User: The target is the uncharacterized 8.8 kDa protein in the frd-Gp32 intergenic region of Enterobacteria phage LZ1: MAKVDIDIVDFEYIEEIIRNRYPELSITSVQDSKFWSIQIVVEGPLEDLTRFMANEYCDGMDSEDAEFYMGLIEQ

The starting antibody Fv, with heavy (HC) and light (LC) chains each numbered sequentially: VH: QVQLVQSGAEVKKPGASVKVSCKASGYSLINDLLHWVRQAPGQGLEWVGWIVLLRDNSFYAQKFRGRVTMTRDTSISTAYMELSRLRSDDTAVYYCARGLPGEGSMLHRFKPWGRGTLVTVSS VL: QAVLTQPPSVSGAPGQRVTISCTGSSSYIEAIEYVHWYQQLPGTAPKLLIYEDNKRPSGVPDRFSGSKSGTSASLAITGLQAEDEADYYCQSIDLDNPYVVFGGGTQLTVL

A model of the two together, with the target as the first chain:
């Protein structure tokens, strides 16, 4: 099982995507941050979490930025 | 990767309004805040505000509240900044920039920047 | 609201080291979380140079470095080159009023 701690702006949208496209992943923590973001922890199988991060979270990033955020996955 | 393409230069008279556009090609749907930052000739950078491209949510610096409106058209991945009741000291290059997330913030750092839109306000 | 103060100008000879300071107001000393630095070459948009106090994006030479101590952040440029002649801005967030704050900018001249 792997996890990632990330910042998002739209919890309802992320939860809908996870529920519909990544059913093996779960959101295990939700906290407001001091800086107008929502911090979440997403947990599940490494393959599914890697697909979620690469295809949804990092969409539109250049390779350097994408590598930075992909590196946040913890096994 | 996201590229930010801004509308062309504008010349306006005092009292008019201007609407600058910023198209986000290569667009990320989840985590992008588009910021607007201006720079008067020979001056420093001044933050105007941000908008979430996905939905109608925006936040303006106090100096510009009441004169600035930020909108978007998600069908063409474009954000807009409109500044009303223009004065000569609104003459500046207006940049859009993508805010990257980090450390509990969507206001963290800016990469990339648009090339800027010169708005000149003169009689 | 937080204020980030930079010297208006610095200069150095090729090959030398220069530093550019960025100092927060005392009322926000503990509230400044991270400092980022931008380089603005003449006639161009700003470019991210240093983020999170001391991290370099890919493509930024290691002669650029950042540090933060207390209320002050510093950008150091070693092995100064003519192409480093630019304006440099620090940026942070005011934690009490979550606004983006830029320093006033520093013009670097290479003599």
């Amino acid at each position: 099982m792997a996890k990632v701690d990330i910042d998002i702006v739209d919890f309802e949208y992320i939860e809908e995507i996870i529920r519909n496209r990544y059913p093996e992943l779960s959101i295990t923590s939700v906290q407001d941050s001091k800086f107008w973001s929502i911090q979440i922890v997403v947990e599940g199988p490494l393959e599914d979490l890697t697909r979620f991060m690469a295809n949804e979270y990092c969409d539109g990033m250049d390779s350097e930025d994408a590598e930075f955020y992909m590196g946040l996955i913890e096994q | 990767q996201v590229q930010l393409v801004q509308s062309g230069a504008e010349v306006k008279k005092p009292g008019a309004s201007v609407k600058v556009s910023c198209k986000a090609s290569g667009y990320s749907l989840i985590n992008d805040l588009l910021h607007w930052v201006r720079q008067a000739p020979g001056q420093g950078l001044e933050w105007v505000g941000w908008i979430v491209l996905l939905r109608d949510n925006s936040f303006y610096a106090q100096k510009f509240r009441g004169r600035v409106t930020m909108t978007r058209d998600t069908s063409i991945s474009t954000a807009y900044m409109e500044l009303s009741r223009l004065r000569s000291d609104d003459t500046a290059v207006y940049y859009c920039a993508r805010g990257l997330p980090g450390e509990g913030s969507m206001l963290h750092r800016f990469k990339p920047w648009g090339r800027g839109t010169l708005v000149t306000v003169s009689s | 609201q937080a204020v980030l103060t930079q010297p208006p100008s610095v200069s150095g000879a090729p090959g030398q080291r220069v530093t550019i300071s960025c100092t927060g107001s005392s009322s926000y000393i503990e509230a400044i979380e991270y400092v980022h630095w931008y380089q603005q070459l003449p006639g161009t948009a700003p470019k991210l140079l240093i983020y999170e106090d001391n991290k370099r994006p890919s493509g930024v030479p290691d002669r650029f470095s950042g540090s933060k101590s207390g209320t002050s952040a510093s950008l150091a440029i070693t092995g100064l080159q003519a192409e480093d002649e630019a304006d440099y801005y620090c940026q942070s967030i005011d934690l009490d009023n979550p606004y983006v704050v830029f320093g006033g900018g520093t013009q670097l001249t290479v003599l």

Model: Every verdict on binding, like every structure, comes from a prediction of the interface rather than a measurement.

User: HC M106 rests against target D7, V9 and S37. What does HC M106Y do?

Model: The predicted effect is neutral, so the start remains the working design. Tyrosine hydrogen-bonds to target D7 but leaves V9 and S37, and HC G104 loses its backbone hydrogen bonds. Gains and losses may cancel.

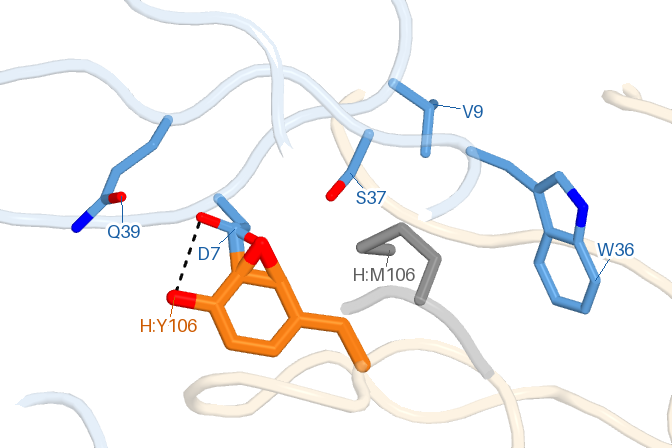
HC M106Y, with the old side chain gray, the new one orange, and target D7, V9, W36, S37 and Q39 blue. Dashes in these pictures mark polar contacts in a single prediction; the text counts only contacts that most of the models share.

User: What about HC S105Q + LC P57N + LC L95A? HC S105 and LC L95 contact target F35, while LC P57 grazes target E64.

Model: This mutant is predicted to bind about as well and is not kept. The new residues only brush the target, but fresh packing elsewhere, including HC L33 against target W36, may compensate.

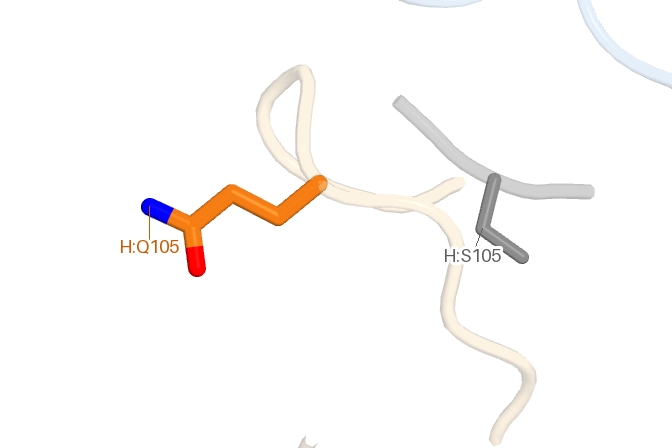
HC S105Q, with the old binder overlaid on the new pose and no target residue near enough to draw.

User: And HC V52W + HC M106H? The valine skims target V9, and the methionine meets target D7, V9 and S37.

Model: It is a slightly poorer predicted binder and is dropped. Tryptophan covers target V9, D10 and Y13, while histidine moves to target F35. HC R55 loses its salt bridge to target D10, a possible cost of either substitution.

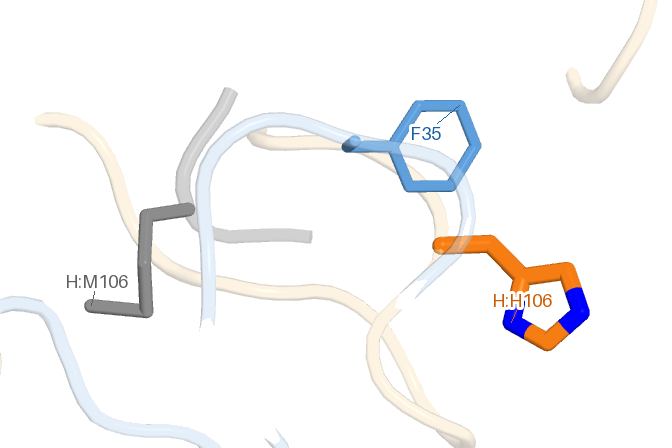
HC M106H beside target F35, with the old binder overlaid on the new pose.

User: HC R55 forms that salt bridge, and HC P101 touches target Y69 and bonds to it through its backbone. How does HC R55K + HC P101V fare?

Model: It is predicted to bind better and becomes the working design. The pose shifts: valine settles against target D7, I8, V9 and S37, while lysine hydrogen-bonds to the backbone of target V9. HC I30 also gains a backbone bond to that residue. Removing proline may free CDR-H3 to fit differently, though neither substitution is isolated.

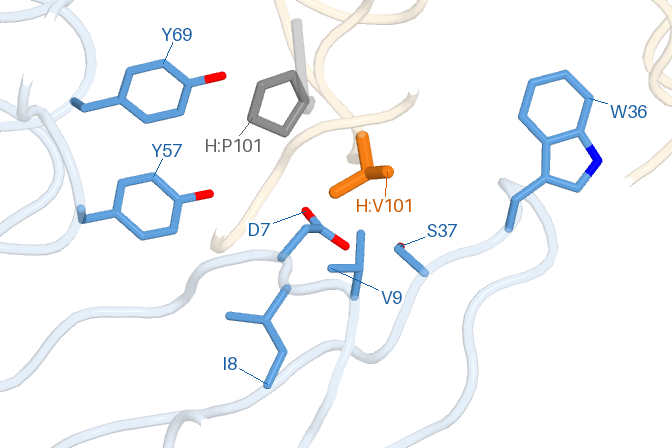
HC P101V among target D7, I8, V9, W36, S37, Y57 and Y69.

User: What of HC M106L + LC P57R + LC P98G? The methionine now contacts target D65, F68 and Y69; LC P57 grazes target E64, and LC P98 lies against target W36.

Model: The predicted effect is probably negative, so none is kept. All three new residues make only glancing contact, and HC H108 leaves target W36. Thinner packing around the target's aromatic residues may be responsible.

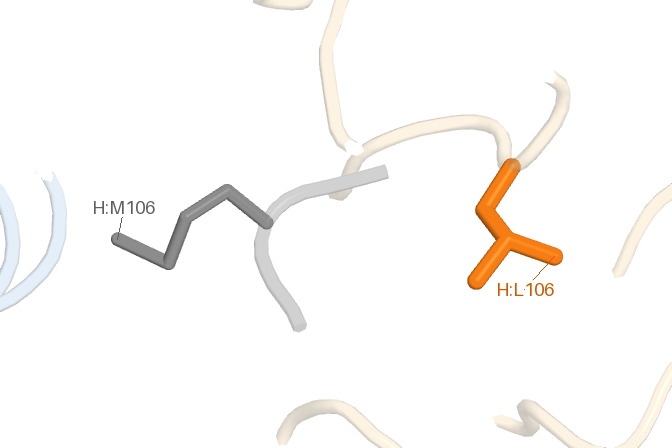
HC M106L, with the old binder overlaid on the new pose and no target residue within drawing range.

User: And HC N31S + HC H108A + LC P98G? On the target, the asparagine touches Y57, the histidine F35 and W36, and the proline W36.

Model: This is a poorer predicted binder and is set aside. Serine still meets target Y57 and glycine's backbone bonds to target W36, but alanine hardly reaches that tryptophan. Losing the histidine ring is one plausible cause.

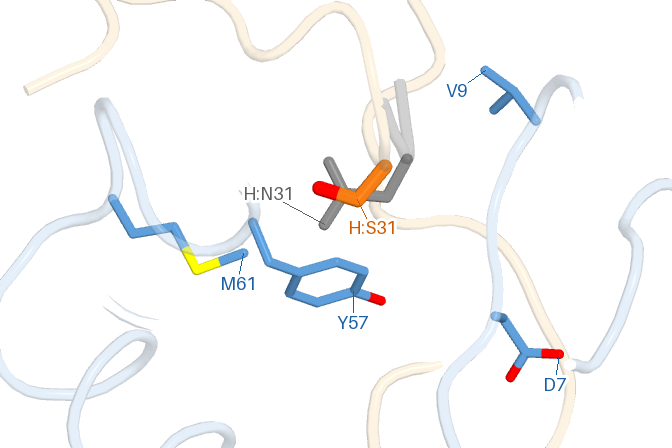
HC N31S near target D7, V9, Y57 and M61.

User: How about HC G26N + HC W50I + HC K55L? The glycine skims target D59 and G60, the tryptophan meets target W36, and the lysine touches target D10 and bonds to V9.

Model: It is predicted to bind worse, so the working design stands. Asparagine and isoleucine keep similar contacts, while leucine lies against target V9 and D10 without the hydrogen bond. HC I30 also loses its bond to target V9. Those losses, or the smaller side chain at HC 50, could explain it.

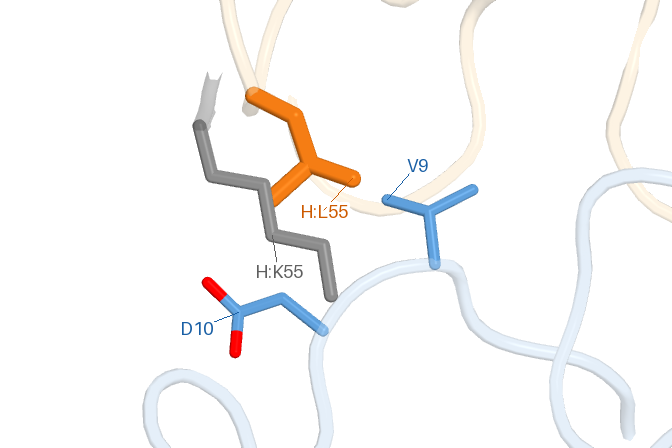
HC K55L beside target V9 and D10.

User: What does HC V101P + LC P98G do? The valine sits against target D7, I8, V9 and S37, the proline against target W36.

Model: The predicted effect is negative, and both are discarded. The pose shifts, with HC P101 trading that packing for a backbone bond to target Y69, while glycine only brushes target F35 and W36. This fits proline being unfavorable at HC 101, though the LC substitution may contribute.

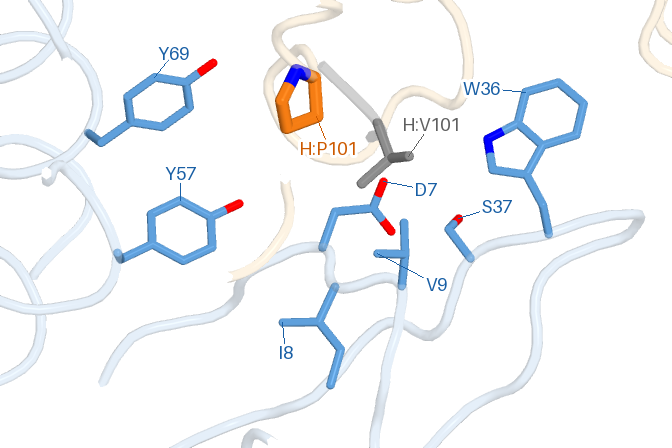
HC V101P among target D7, I8, V9, W36, S37, Y57 and Y69.

User: HC W50 leans on target W36. What about HC W50Y alone?

Model: The mutant is a poorer predicted binder, so tryptophan stays. Tyrosine still touches target W36, but HC S28 loses hydrogen bonds to target E56 and D59. The larger ring may help seat the whole interface.

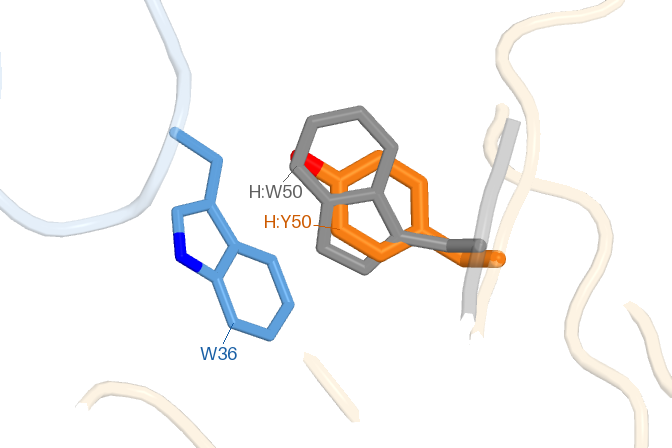
HC W50Y beside target W36.

User: And HC D32Y, where the aspartate scarcely reaches target V9?

Model: The predicted effect is positive, and it joins the working design. Tyrosine scarcely reaches target V9 either, so direct contact does not explain the gain. Removing a negative charge may suit this acidic target, and HC K55 gains a salt bridge to target D10.

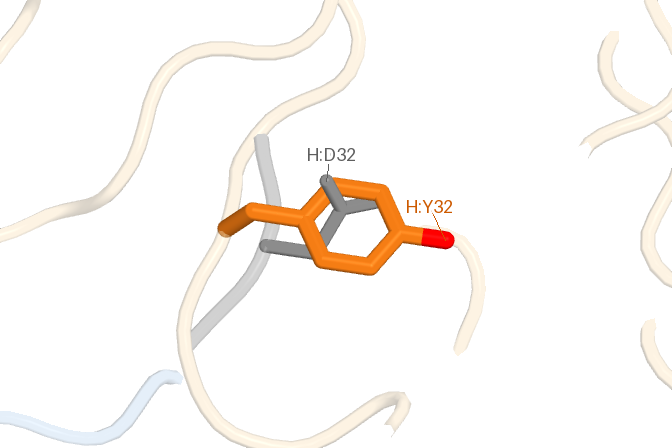
HC D32Y, with no target residue close enough to show.

User: HC G104 brushes target F35. What happens with HC G104E?

Model: Predicted binding is essentially unchanged, and glycine stays. Glutamate reaches target F68, but HC V101 leaves target D7 and HC H108 leaves target W36, apparently an even trade.

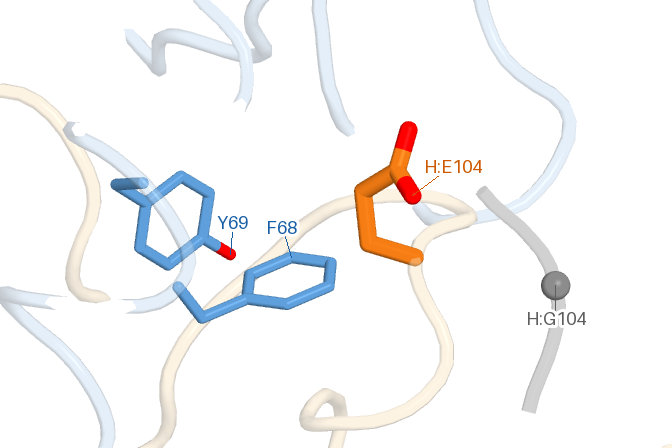
HC G104E near target F68 and Y69, with the old binder overlaid on the new pose.

User: What about HC S58T + HC L107F? The serine has no lasting target contact, and the leucine grazes target Y69.

Model: The predicted effect is neutral, so the pair is not adopted. Threonine stays off the target. Phenylalanine meets target W36 while HC H108 and LC I93 lose it, suggesting that the ring merely replaces existing packing.

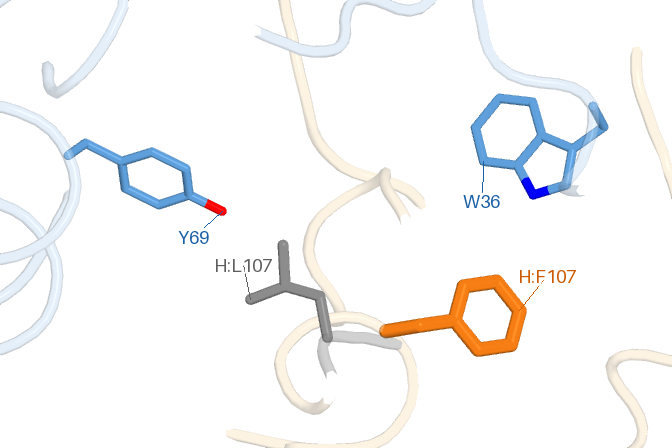
HC L107F near target W36 and Y69.

User: And HC L107F + LC V100I? The leucine grazes target Y69 as before, and the valine contacts target W36.

Model: This mutant is predicted to bind slightly better, and both carry forward. Phenylalanine now lies against target F35, isoleucine has no stable target contact, and HC F59 picks up target W36. The ring's value may depend on its neighbors.

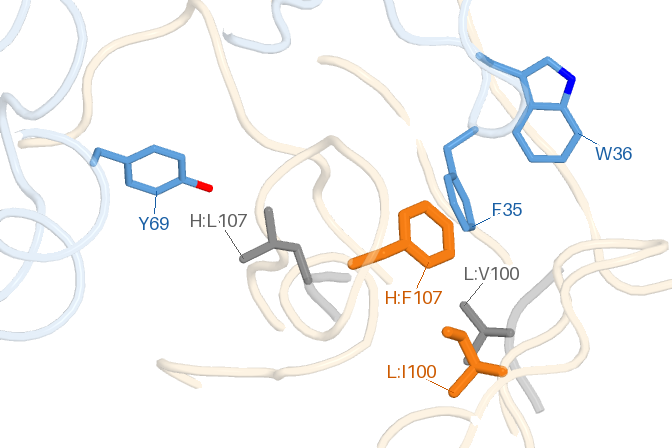
HC L107F + LC V100I with target F35, W36 and Y69.

User: How does HC G26S + HC K55Q + HC G102W fare? HC G26 skims target D59 and G60, HC K55 bonds to target V9 and touches D10, and HC G102 brushes target D7, F35 and S37.

Model: It is predicted to bind worse and is dropped. Serine changes little and glutamine keeps the hydrogen bond. Tryptophan bonds to target D7 and spreads over F68, Y69 and L72, but HC V101 loses target D7 and I8. The bulky ring may displace useful packing, although its effect is not isolated.

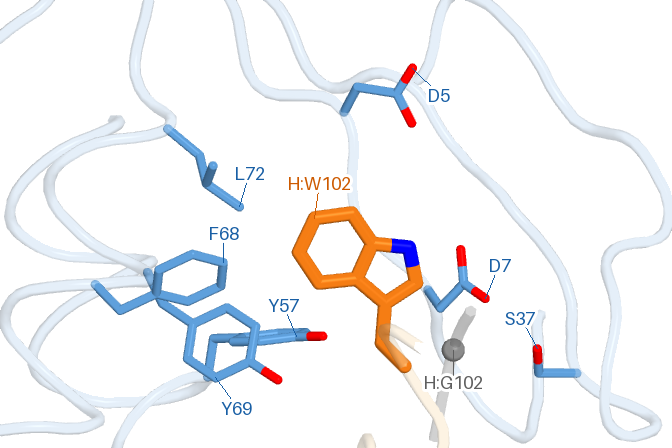
HC G102W among target D5, D7, S37, Y57, F68, Y69 and L72.

User: LC L95 rests on target F35. What does LC L95I do?

Model: It is an equivalent predicted binder, leaving the working design unchanged. Isoleucine keeps target F35 and adds K34, perhaps offset by HC F59 and LC P98 slipping off target W36.

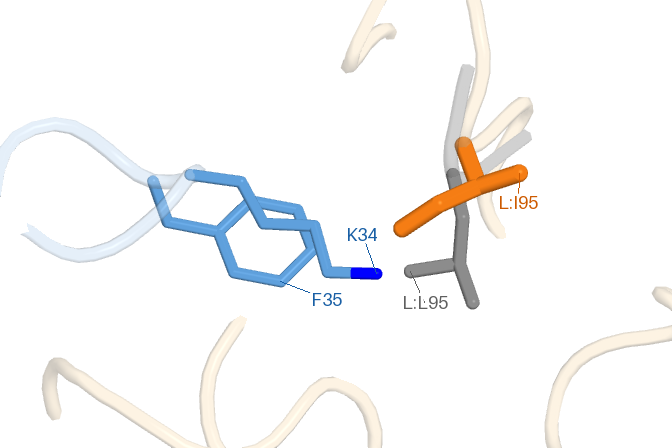
LC L95I beside target K34 and F35.

User: What about LC P98G alone? The proline currently touches target F35 and W36.

Model: It is probably a poorer predicted binder, so proline is retained. Glycine only skims target F35. It offers no side chain and makes a loop more flexible, either of which could cost something in this setting.

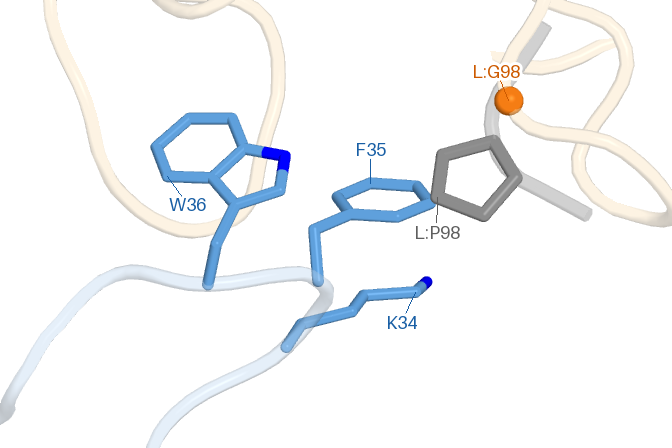
LC P98G near target K34, F35 and W36.

User: And HC V52P + HC M106R + LC L95I? On the target, the valine meets V9, the methionine F68 and Y69, and the leucine F35.

Model: The predicted effect is slightly positive, making this the working design. Proline keeps target V9, arginine grazes target F68, and isoleucine holds target F35 while its backbone bonds to K34. Added positive charge may suit the acidic surface. LC L95I was neutral alone, so the gain likely needs at least one HC substitution.

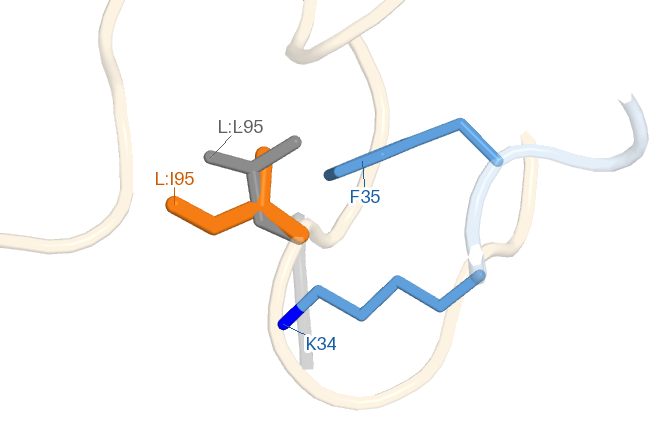
LC L95I with target K34 and F35.

User: What of LC N97T + LC P98G? The asparagine makes no lasting contact, and the proline lies against target W36.

Model: It is predicted to bind about the same and is not kept. Both new residues lightly touch target W36. HC H108 gains packing against target F35, which may make up for the missing proline.

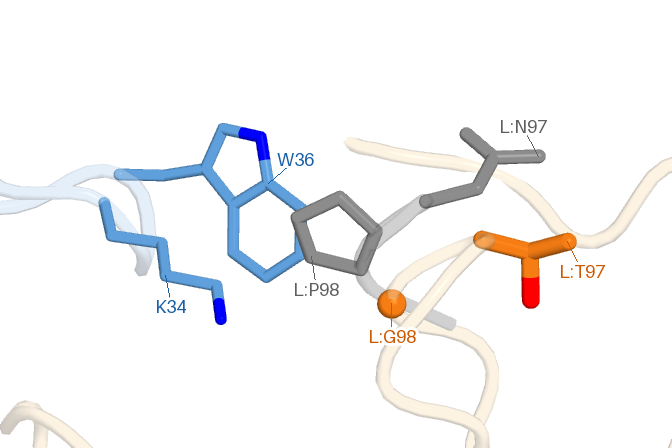
LC N97T + LC P98G near target K34 and W36.

User: How about HC V101A + LC P98G? The valine contacts target D7, V9 and S37, the proline target W36.

Model: This is a better predicted binder and becomes the working design. Alanine lightly touches target D7, V9, W36, S37 and Y69, and glycine skims target F35 and W36. Elsewhere, HC F59 gains target F35 and HC E103 settles against target S33. Smaller residues may let their neighbors fit more closely, but the contacts give no clear explanation, and neither substitution can take sole credit.

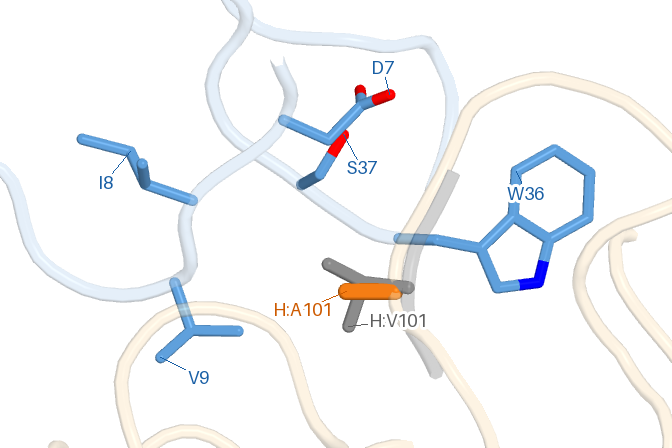
HC V101A among target D7, I8, V9, W36 and S37.

User: Which design is best overall, and what does this target want?

Model: The best is that working design: VH: QVQLVQSGAEVKKPGASVKVSCKASGYSLINYLLHWVRQAPGQGLEWVGWIPLLKDNSFYAQKFRGRVTMTRDTSISTAYMELSRLRSDDTAVYYCARGLAGEGSRFHRFKPWGRGTLVTVSS VL: QAVLTQPPSVSGAPGQRVTISCTGSSSYIEAIEYVHWYQQLPGTAPKLLIYEDNKRPSGVPDRFSGSKSGTSASLAITGLQAEDEADYYCQSIDIDNGYIVFGGGTQLTVL

It carries HC D32Y + V52P + R55K + P101A + M106R + L107F and LC L95I + P98G + V100I. It is predicted to bind far better than the start, with a confidently modelled interface.

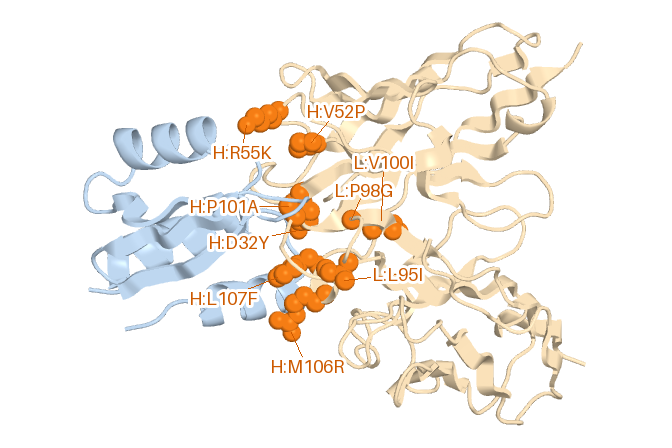
The final complex, with the target pale blue, the binder pale orange and side chains that differ from the start as orange spheres.

The predictions favor aromatic and aliphatic side chains around the target's aromatic residues. HC L33, W50 and H108 join LC I93 and I95 around target W36, while HC F59 covers target F35. HC L100 and F107 meet target Y69, and HC R106 and F107 meet target F68.

CDR-H1 supplies another anchor. The hydrophobic HC I30 nestles among target I8, Y13, I14, E56 and Y57 and makes a backbone bond to target V9. The small polar HC S28 and N31 hydrogen-bond to target E56, D59 and Y57. Basic residues suit the acidic patch, where HC R109 pairs with target D65 and HC K111 with target D62.

The predictions also favor tyrosine over aspartate at HC 32, tryptophan at HC 50, and a small residue other than proline at HC 101. On the weaker evidence of combined substitutions, they disfavor a bulky ring at HC 102, alanine at HC 108 and leucine at HC 55. Glycine at LC 98 is probably unfavorable alone yet belongs to the best predicted binder, so it needs judging alongside the substitutions that accompany it.